Researcher: The target is a PDZ domain-containing protein from Symbiodinium, possibly just one domain of it, and the binder is a 65-residue minibinder.

Target sequence: MFCDCCAENEAALEMGIDEKRVSPMDVIESHPGNYVYDVKLKCPLDNLMEALDTADTELTIIGDVRGSVVSDWNENNPPSRQIGMYDRIVKVDGVQCPGTKEVVKLLTDKIASGVPITFQRPQERTVTVERTARLGMNLNYRKGGHSKPWIASIEESATERCLIDQWNKDHPHQKVAVHDRVISVNGQTLSASETVEKLRTASGTLTIKLVHFEL

Starting binder: MEKKSEYRVSLDRPGGIVYQYVDGKVKEVEKKSSLSEEQKEQFRRLVEAQREIYRILAEYYRRKQ

Co-folded model of the target and the binder:
């Protein structure tokens, strides 16, 4: 059985993405607030798992929309129920799923015979800060995969400026939170490692685009 | 089951600090850590939970072979 041996393929075409492949983020931006929708899927488990990003064990999302499960559904359904990149699984077979373990267990039991799945669309958030202090956040990420880094924690301090915490206080309707995924930095969509390196080293104005989940 | 390299970066200081999960432990890759022991434990638990999910999938596919 094949293993995943192409750890760095993220860098190959990140800046040259085909115009026909409309970014799922563009679809996300057209939807109001906390949007949920229902989908009925029947497929081999591995076909659905190829579409999922399970790296965050508390939040299962769509990580790849190119496979047949997502593309076949979307070609046969209206935009209001089309599966988008980064959409979060909230329920499987009517069961609220608090984390990825529950999602995977229910899918292994039910996807081959067909199961309803409830998705939640994330919201796009854009943080713009001047890099004059520490950012004050911790990110989880992988090397060798396509998962975007996600926020593990946001730091507060009574004595030092924390730029992300300050952003949240200054912009309560545009805040970022644990589990949010960093999808670009200064307009660049990069590998997870390159995204992290950019956040570590960039100076001046730092613009961070994320997808945010109302939990 | 495929292994992935799991990392966490602390952006609490210029340049940040990178951590890797190796052999059940959280290891600093570059500099002394600013993560608390609780944060390192949380990172370890994340990676162990990820590996449990992979074991569930591996067992499912083994039974289907």
């Amino acid at each position: 059985m094949f293993c995943d041996c192409c750890a760095e393929n993220e860098a190959a075409l990140e800046m040259g993405i085909d115009e026909k492949r409309v970014s799922p983020m563009d679809v996300i931006e057209s939807h109001p607030g906390n949007y949920v929708y229902d989908v009925k899927l029947k497929c081999p488990l591995d076909n659905l798992m190829e579409a999922l990003d399970t790296a965050d064990t508390e939040l299962t999302i769509i990580g790849d929309v190119r496979g047949s499960v997502v593309s076949d559904w979307n070609e046969n359904n209206p935009p209001s129920r089309q599966i988008g990149m980064y959409d979060r699984i909230v329920k499987v077979d009517g069961v609220q799923c608090p984390g990825t373990k529950e999602v995977v267990k229910l899918l292994t039991d039910k996807i081959a015979s067909g199961v309803p799945i409830t998705f939640q669309r994330p919201q796009e958030r854009t943080v713009t800060v001047e890099r004059t202090a520490r950012l004050g956040m911790n990110l989880n990420y992988r090397k060798g995969g396509h998962s975007k880094p996600w926020i593990a924690s946001i730091e507060e301090s009574a004595t030092e400026r924390c730029l992300i915490d300050q952003w949240n206080k200054d912009h309560p309707h545009q805040k970022v939170a644990v589990h949010d995924r960093v999808i670009s930095v200064n307009g660049q969509t990069l590998s997870a490692s390159e995204t992290v390196e950019k956040l570590r080293t960039a100076s001046g104005t730092l613009t961070i685009k994320l997808v945010h989940f109302e939990l | 089951m495929e292994k992935k390299s799991e990392y966490r970066v602390s952006l609490d200081r210029p340049g940040g600090i990178v951590y890797q999960y190796v052999d059940g432990k959280v290891k600093e890759v570059e500099k002394k850590s600013s993560l608390s022991e609780e944060q390192k434990e949380q990172f370890r638990r994340l990676v162990e939970a990820q590996r449990e999910i992979y074991r569930i999938l591996a067992e499912y596919y083994r039974r289907k072979q």

Where is the site?

Modeller: It spans the target's strand residues around Met137 to Arg142, nearby loops, and helical residues such as Leu45, Lys101 and Arg200. Structures and outcomes alike are computed, not measured, with each swap's effect inferred from a predicted complex.

Researcher: Before I put S5E on the order sheet, is it predicted to hurt binding?

Modeller: No, it is predicted to help greatly. The starting binder has no reliable placement, whereas this candidate docks with its loop residue Glu5 salt-bridged to target Arg142. That charge pairing may help settle the pose. This becomes the current lead.

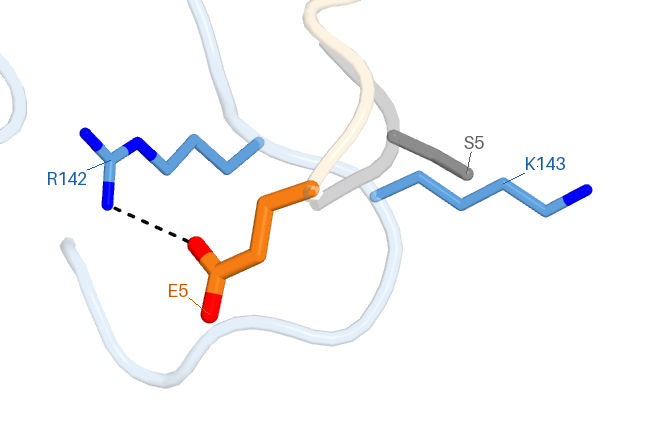
S5E beside target Arg142 and Lys143, with the old side chain gray, the new one orange and target residues blue. The close-ups each come from a single predicted structure, whose polar contacts are dashed; the text follows the consensus of the predictions, so the two can differ.

Researcher: Does E6R/R8K leave predicted binding better or worse than the current lead's?

Modeller: Neither; it looks about equal, so the lead stays. On the binder's strand, Arg6 keeps Glu6's backbone hydrogen bond to target Lys143, a bond that needs no particular side chain. Arg8 pairs with target Tyr141's backbone and packs against Tyr141 and Lys143, while Lys8 only grazes Tyr141. Leaving the like-charged Lys143 may offset that loss.

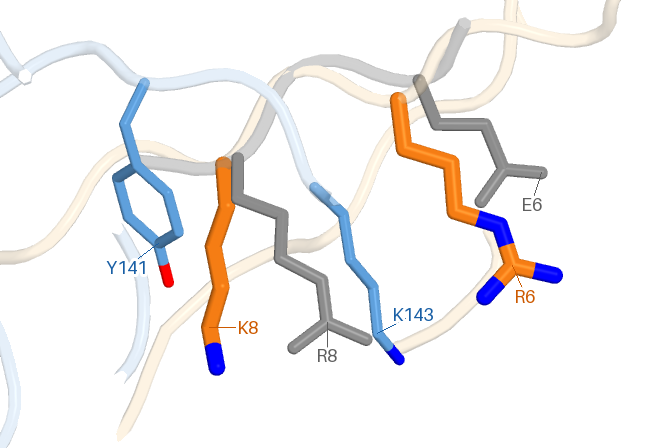
E6R/R8K with target Tyr141 and Lys143.

Researcher: Does G15N give better predicted affinity?

Modeller: No, about equal, and the lead is unchanged. Binder Gly15, in a loop, only brushes target Arg200, and Asn15 makes no lasting contact. Binder Gln50 loses its hydrogen bonds to the backbone of target Thr54 and Ala55, at no evident cost.

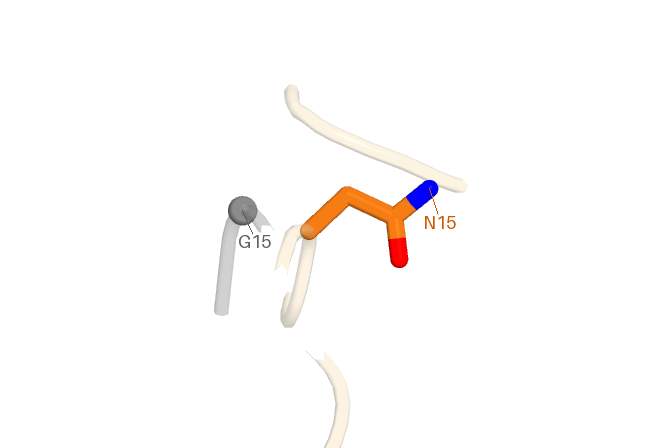
G15N, with no target residue close enough to draw.

Researcher: Is complex formation favoured or disfavoured by Y60D?

Modeller: Strongly disfavoured in the prediction, so it is dropped. Tyr60, on the binder's helix, rests against target Leu45 and Thr108; with Asp60, no dependable pose emerges. A short, charged side chain probably cannot replace a broad ring on that largely nonpolar patch.

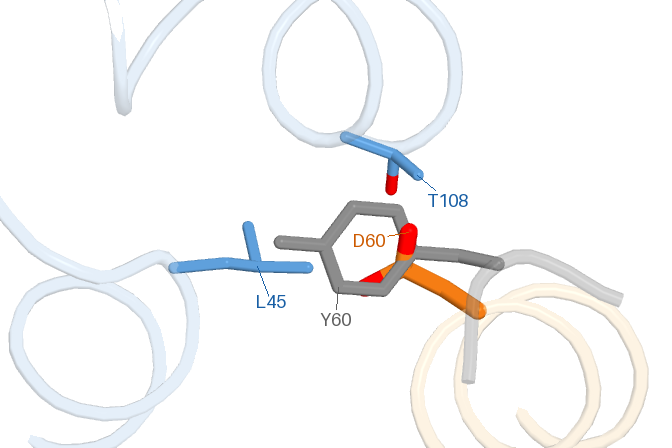
Y60D with target Leu45 and Thr108.

Researcher: Could you say whether E52R is a favourable change?

Modeller: No, it is predicted to be very unfavourable, and the lead stands. Glu52 on the binder's helix packs against target Lys101 and forms a salt bridge with it. With Arg52 the placement becomes uncertain, plausibly because attraction turns into repulsion.

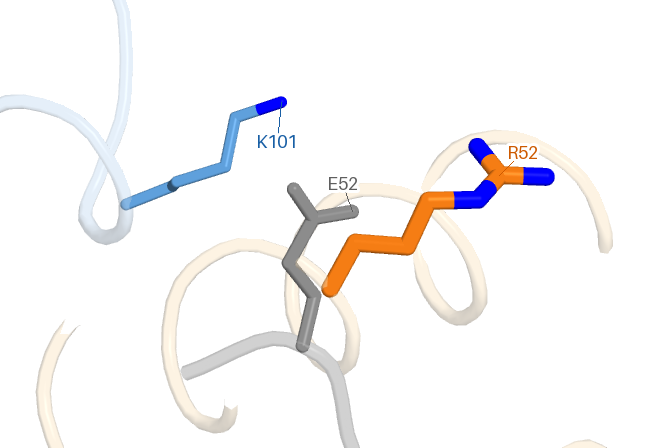
E52R laid onto the earlier design's pose, with target Lys101.

Researcher: Before I order R8Q/Y60D, does it hurt binding?

Modeller: Yes, predicted binding suffers badly, so we keep the lead. Binder Arg8's contacts with target Tyr141 and Lys143, and binder Tyr60's with target Leu45 and Thr108, give way to an unresolved pose. Y60D does that alone, so this says little about Gln8.

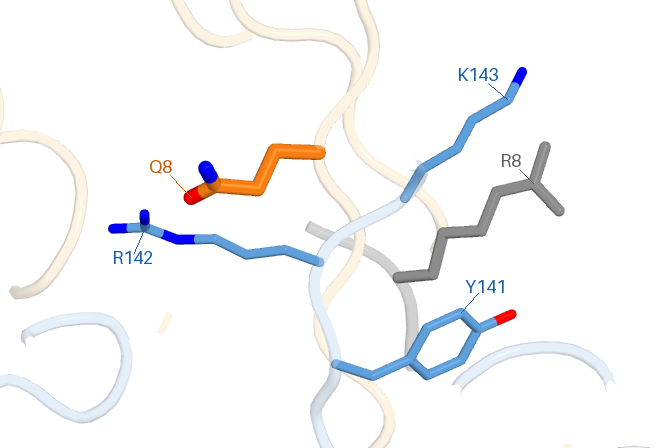
R8Q laid onto the earlier design's pose, with target Tyr141, Arg142 and Lys143.

Researcher: Tell me whether R13Q/Y60N leaves binding better or worse.

Modeller: Far worse, as modelled, and it is set aside. In the binder's loop, Arg13 bridges to target Glu155 while lying near the like-charged Arg134; Gln13 merely skims Arg134. Binder Asn60 still touches target Thr108 but loses Leu45, and binder Tyr7 leaves target Trp150. Either swap could be responsible, though the result fits a need for bulk at position 60.

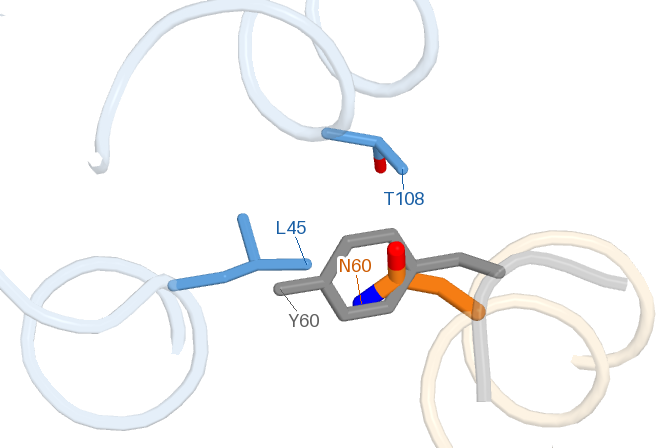
Y60N with target Leu45 and Thr108.

Researcher: Does Y7Q improve affinity over the current lead?

Modeller: No, predicted affinity is poorer, so Tyr7 stays. On the binder's strand, it hydrogen-bonds to target Arg142 and packs against Arg142 and Trp150. Gln7 instead hydrogen-bonds to target Tyr141 and lies against Tyr141 and Lys143. The strand slips by a residue, with binder positions 5 and 7 taking over the backbone pairing from 6 and 8, and Glu5 loses its salt bridge. The missing aromatic surface may be what costs.

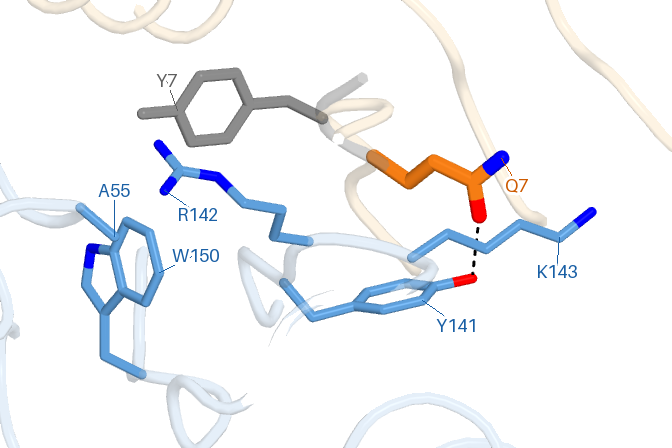
Y7Q with target Ala55, Tyr141, Arg142, Lys143 and Trp150.

Researcher: Does V9Y/G15E favour or disfavour the complex?

Modeller: Neither; predicted formation is essentially unaffected, and the lead holds. Binder Val9 lightly touches target Leu139 and Asn140, whereas Tyr9 packs on Asn138 and Ala152 and hydrogen-bonds to Ser153. Binder Glu15 loses glycine's faint contact with target Arg200. Binder Asp12 gains a hydrogen bond to target Asn138, but it and Leu11 lose packing, so gains and losses may cancel.

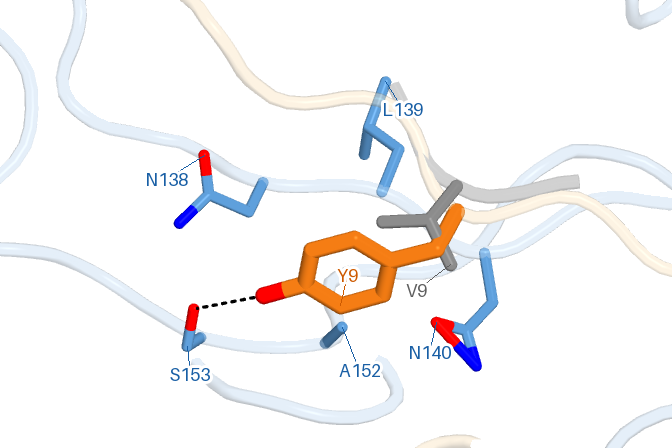
V9Y with target Asn138, Leu139, Asn140, Ala152 and Ser153.

Researcher: Is Y7A/L57R a favourable change?

Modeller: No, it is highly unfavourable in the prediction, with no trustworthy pose, and is discarded. Binder Ala7 lacks the ring that meets target Arg142 and Trp150, and Arg57 puts a charge where the helix's Leu57 packs on target Val104. Both could plausibly do harm, but their effects cannot be separated.

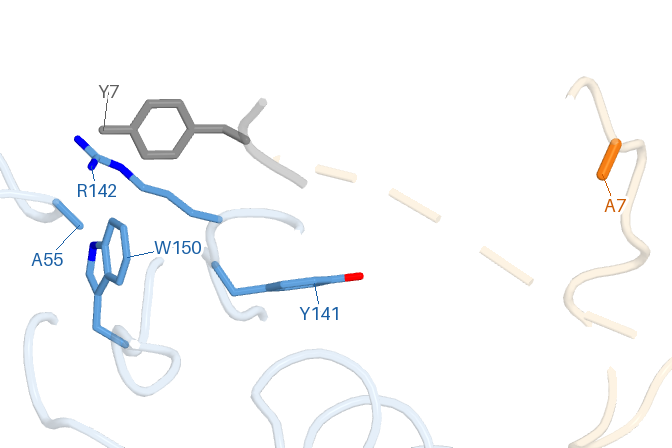
Y7A laid onto the earlier design's pose, with target Ala55, Tyr141, Arg142 and Trp150.

Researcher: Before R8H/Q39E goes on the order sheet, does it hurt binding?

Modeller: No, it is expected to help, and this becomes the current lead. Binder position 8 leaves target Tyr141 and the like-charged Lys143, and as histidine it hydrogen-bonds to Asn138 and Asn140. On the binder's helix, Gln39's glancing contacts become a hydrogen bond from Glu39 to target Asn138.

The strand shifts too: binder Glu5 now pairs with target Lys143's backbone, and binder Glu6 takes over the salt bridge to target Arg142, while Tyr7 loses its hydrogen bond there. Less repulsion and new polar contacts may explain the gain, but neither swap can be credited alone.

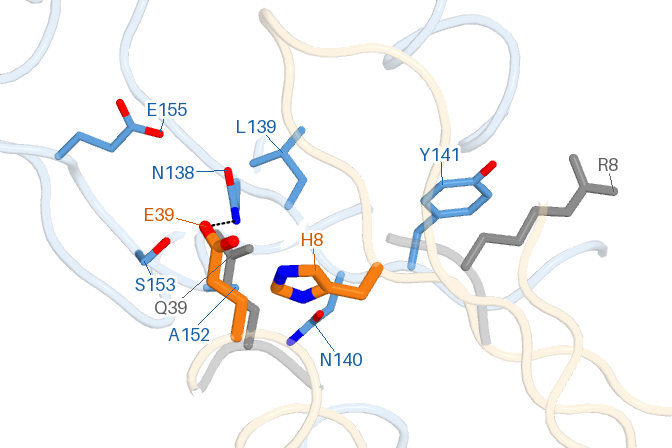
R8H/Q39E with target Asn138, Leu139, Asn140, Tyr141, Ala152, Ser153 and Glu155.

Researcher: Is binding better or worse with R44K/L46W?

Modeller: Worse, by prediction, so the lead remains. Both sit on the binder's helix, where position 44 makes no stable target contact either way. Leu46 packs on target Trp150, while Trp46 instead meets Thr57 and hydrogen-bonds to Ala55's backbone. Binder His8 also loses target Asn138, though other contacts form, so the cause is unclear.

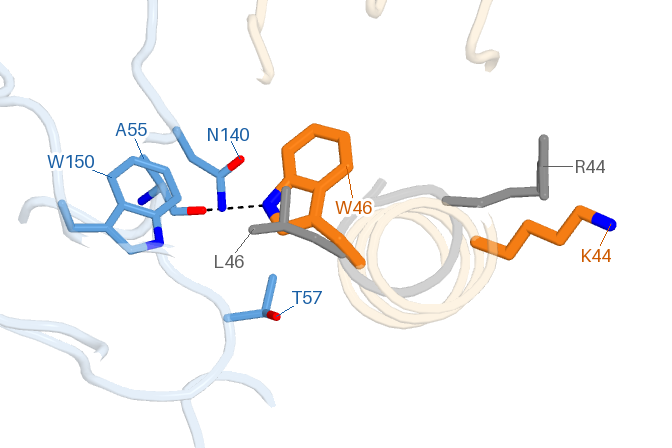
R44K/L46W with target Ala55, Thr57, Asn140 and Trp150.

Researcher: Does Q42M/I56N give better affinity?

Modeller: No, predicted affinity is much poorer, with no settled pose, so neither swap is kept. On the binder's helix, Gln42 hydrogen-bonds to target Ala152's backbone, and Ile56 packs against target Lys101 and Lys105. Methionine is ill suited to that bond, and asparagine to the lysines' hydrocarbon stems; either may matter.

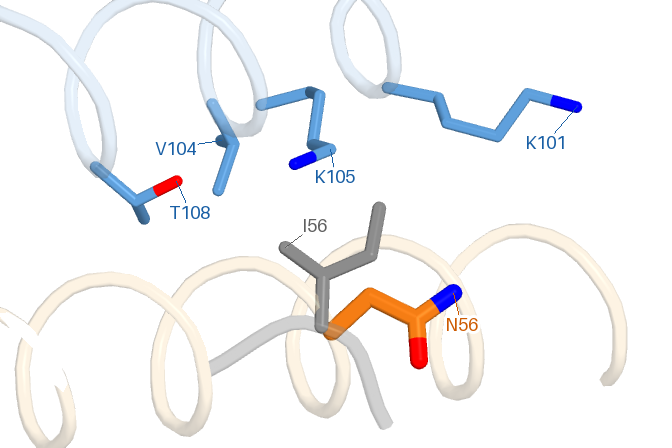
I56N laid onto the earlier design's pose, with target Lys101, Val104, Lys105 and Thr108.

Researcher: Is the complex favoured or disfavoured by E6L/L46W?

Modeller: Favoured in the prediction, making this the current lead. Binder Leu6 gives up the salt bridge but still packs on target Arg142, as binder Lys4 now does. Binder Trp46 keeps leucine's contact with target Trp150, adds Thr57, Asn140 and Tyr141, and hydrogen-bonds to Ala55's backbone. Binder Val9 gains packing on target Leu139, while His8 loses target Asn138.

The large ring seems to fill this space more fully than it does alongside R44K. Since L46W appears in both a loss and a gain, the credit belongs to the pair.

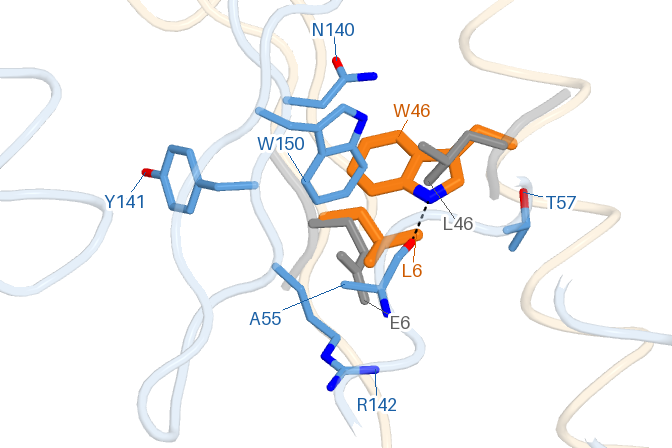
E6L/L46W with target Ala55, Thr57, Asn140, Tyr141, Arg142 and Trp150.

Researcher: Would you call G16V favourable?

Modeller: No, it is predicted to be unfavourable, so Gly16 stays. This binder loop residue grazes target Arg200, and Val16 has no persistent contact. Binder Gln50 loses packing on target Ala55, but Ser10 and Asp12 gain polar contacts, so contacts hardly explain the decline. Perhaps the loop needs glycine's backbone freedom.

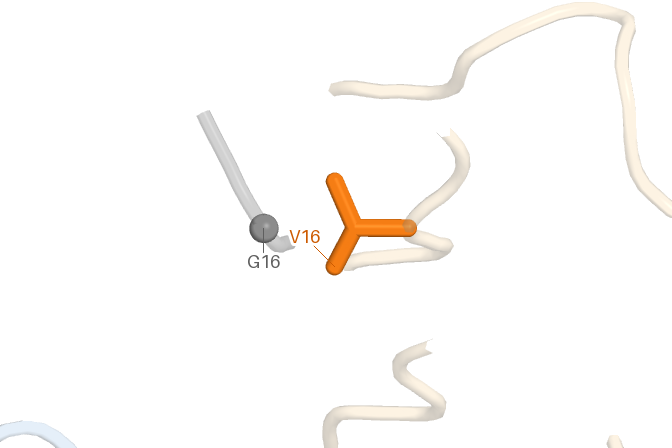
G16V, with the old binder laid onto the new pose and no target residue close enough to draw.

Researcher: Before I order H8F, will it hurt binding?

Modeller: No, it is predicted to be essentially neutral, leaving the lead in place. Binder His8's hydrogen bond to target Asn140 gives way to Phe8 packing on Asn138 and Ala152, apparently an even trade.

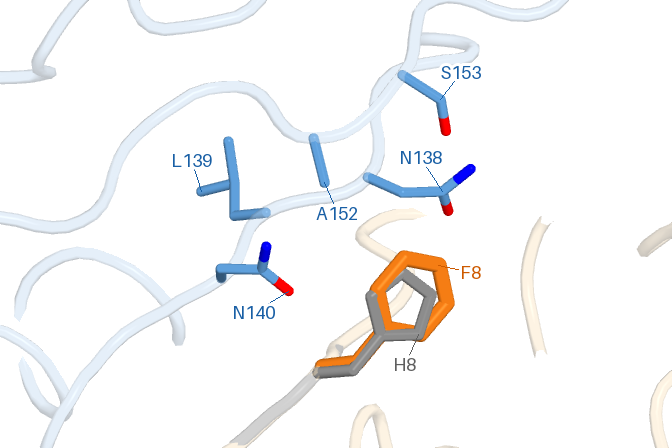
H8F with target Asn138, Leu139, Asn140, Ala152 and Ser153.

Researcher: And does H8S leave binding better or worse?

Modeller: Neither; predicted binding is about equal, and His8 stays. Binder Ser8 keeps the hydrogen bond to target Asn140, while Asp12 gains a salt bridge to target Arg131 and Val9 loses packing on target Leu139. Position 8 seems to accept both small polar and aromatic side chains.

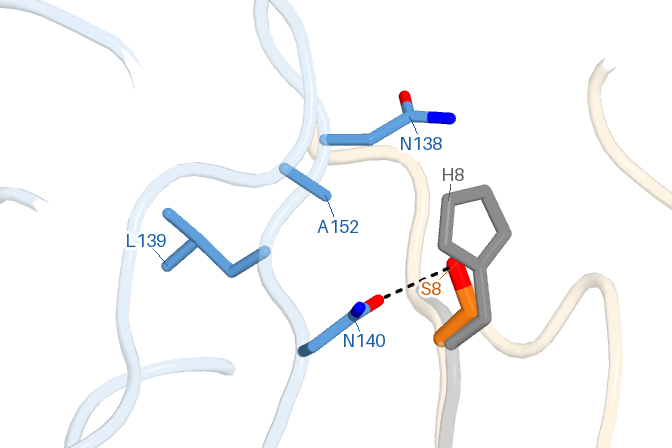
H8S with target Asn138, Leu139, Asn140 and Ala152.

Researcher: Which design comes out best overall?

Modeller: The one carrying S5E/E6L/R8H/Q39E/L46W, which has a confidently modelled interface and is predicted to bind far better than the start.

Final binder: MEKKELYHVSLDRPGGIVYQYVDGKVKEVEKKSSLSEEEKEQFRRWVEAQREIYRILAEYYRRKQ

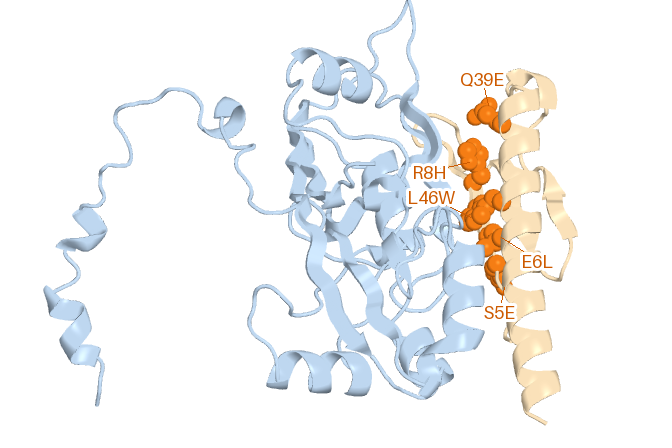
The whole final complex, with the target pale blue, the binder pale orange and side chains that differ from the start as orange spheres.

Researcher: What does this target want from a binder?

Modeller: The predictions favour a strand and a helix working together. Binder Glu5, Tyr7 and Val9 pair backbone to backbone with target Lys143, Tyr141 and Leu139. Position 5 suits an acid near the target's Arg142 and Lys143, and position 7 an aromatic ring. In the following loop, binder Leu11 nestles among target Leu135, Met137, Leu139 and Leu199, while binder Asp12 bridges to target Arg134.

Along the helix, they favour Trp46 near target Trp150 when accompanied by Leu6, an acid at 52 facing target Lys101, and a large aromatic at 60 against target Leu45 and Thr108. Binder Ile53, Ile56 and Leu57 supply nonpolar packing around target Lys101, Val104 and Lys105.

They argue against arginine at binder position 52, small polar residues at 60, losing the ring at 7 and valine at 16. Polar or charged replacements at 56 and 57 also look risky, though those appear only in paired swaps. Positions 8 and 15 seem to leave the most room for variation.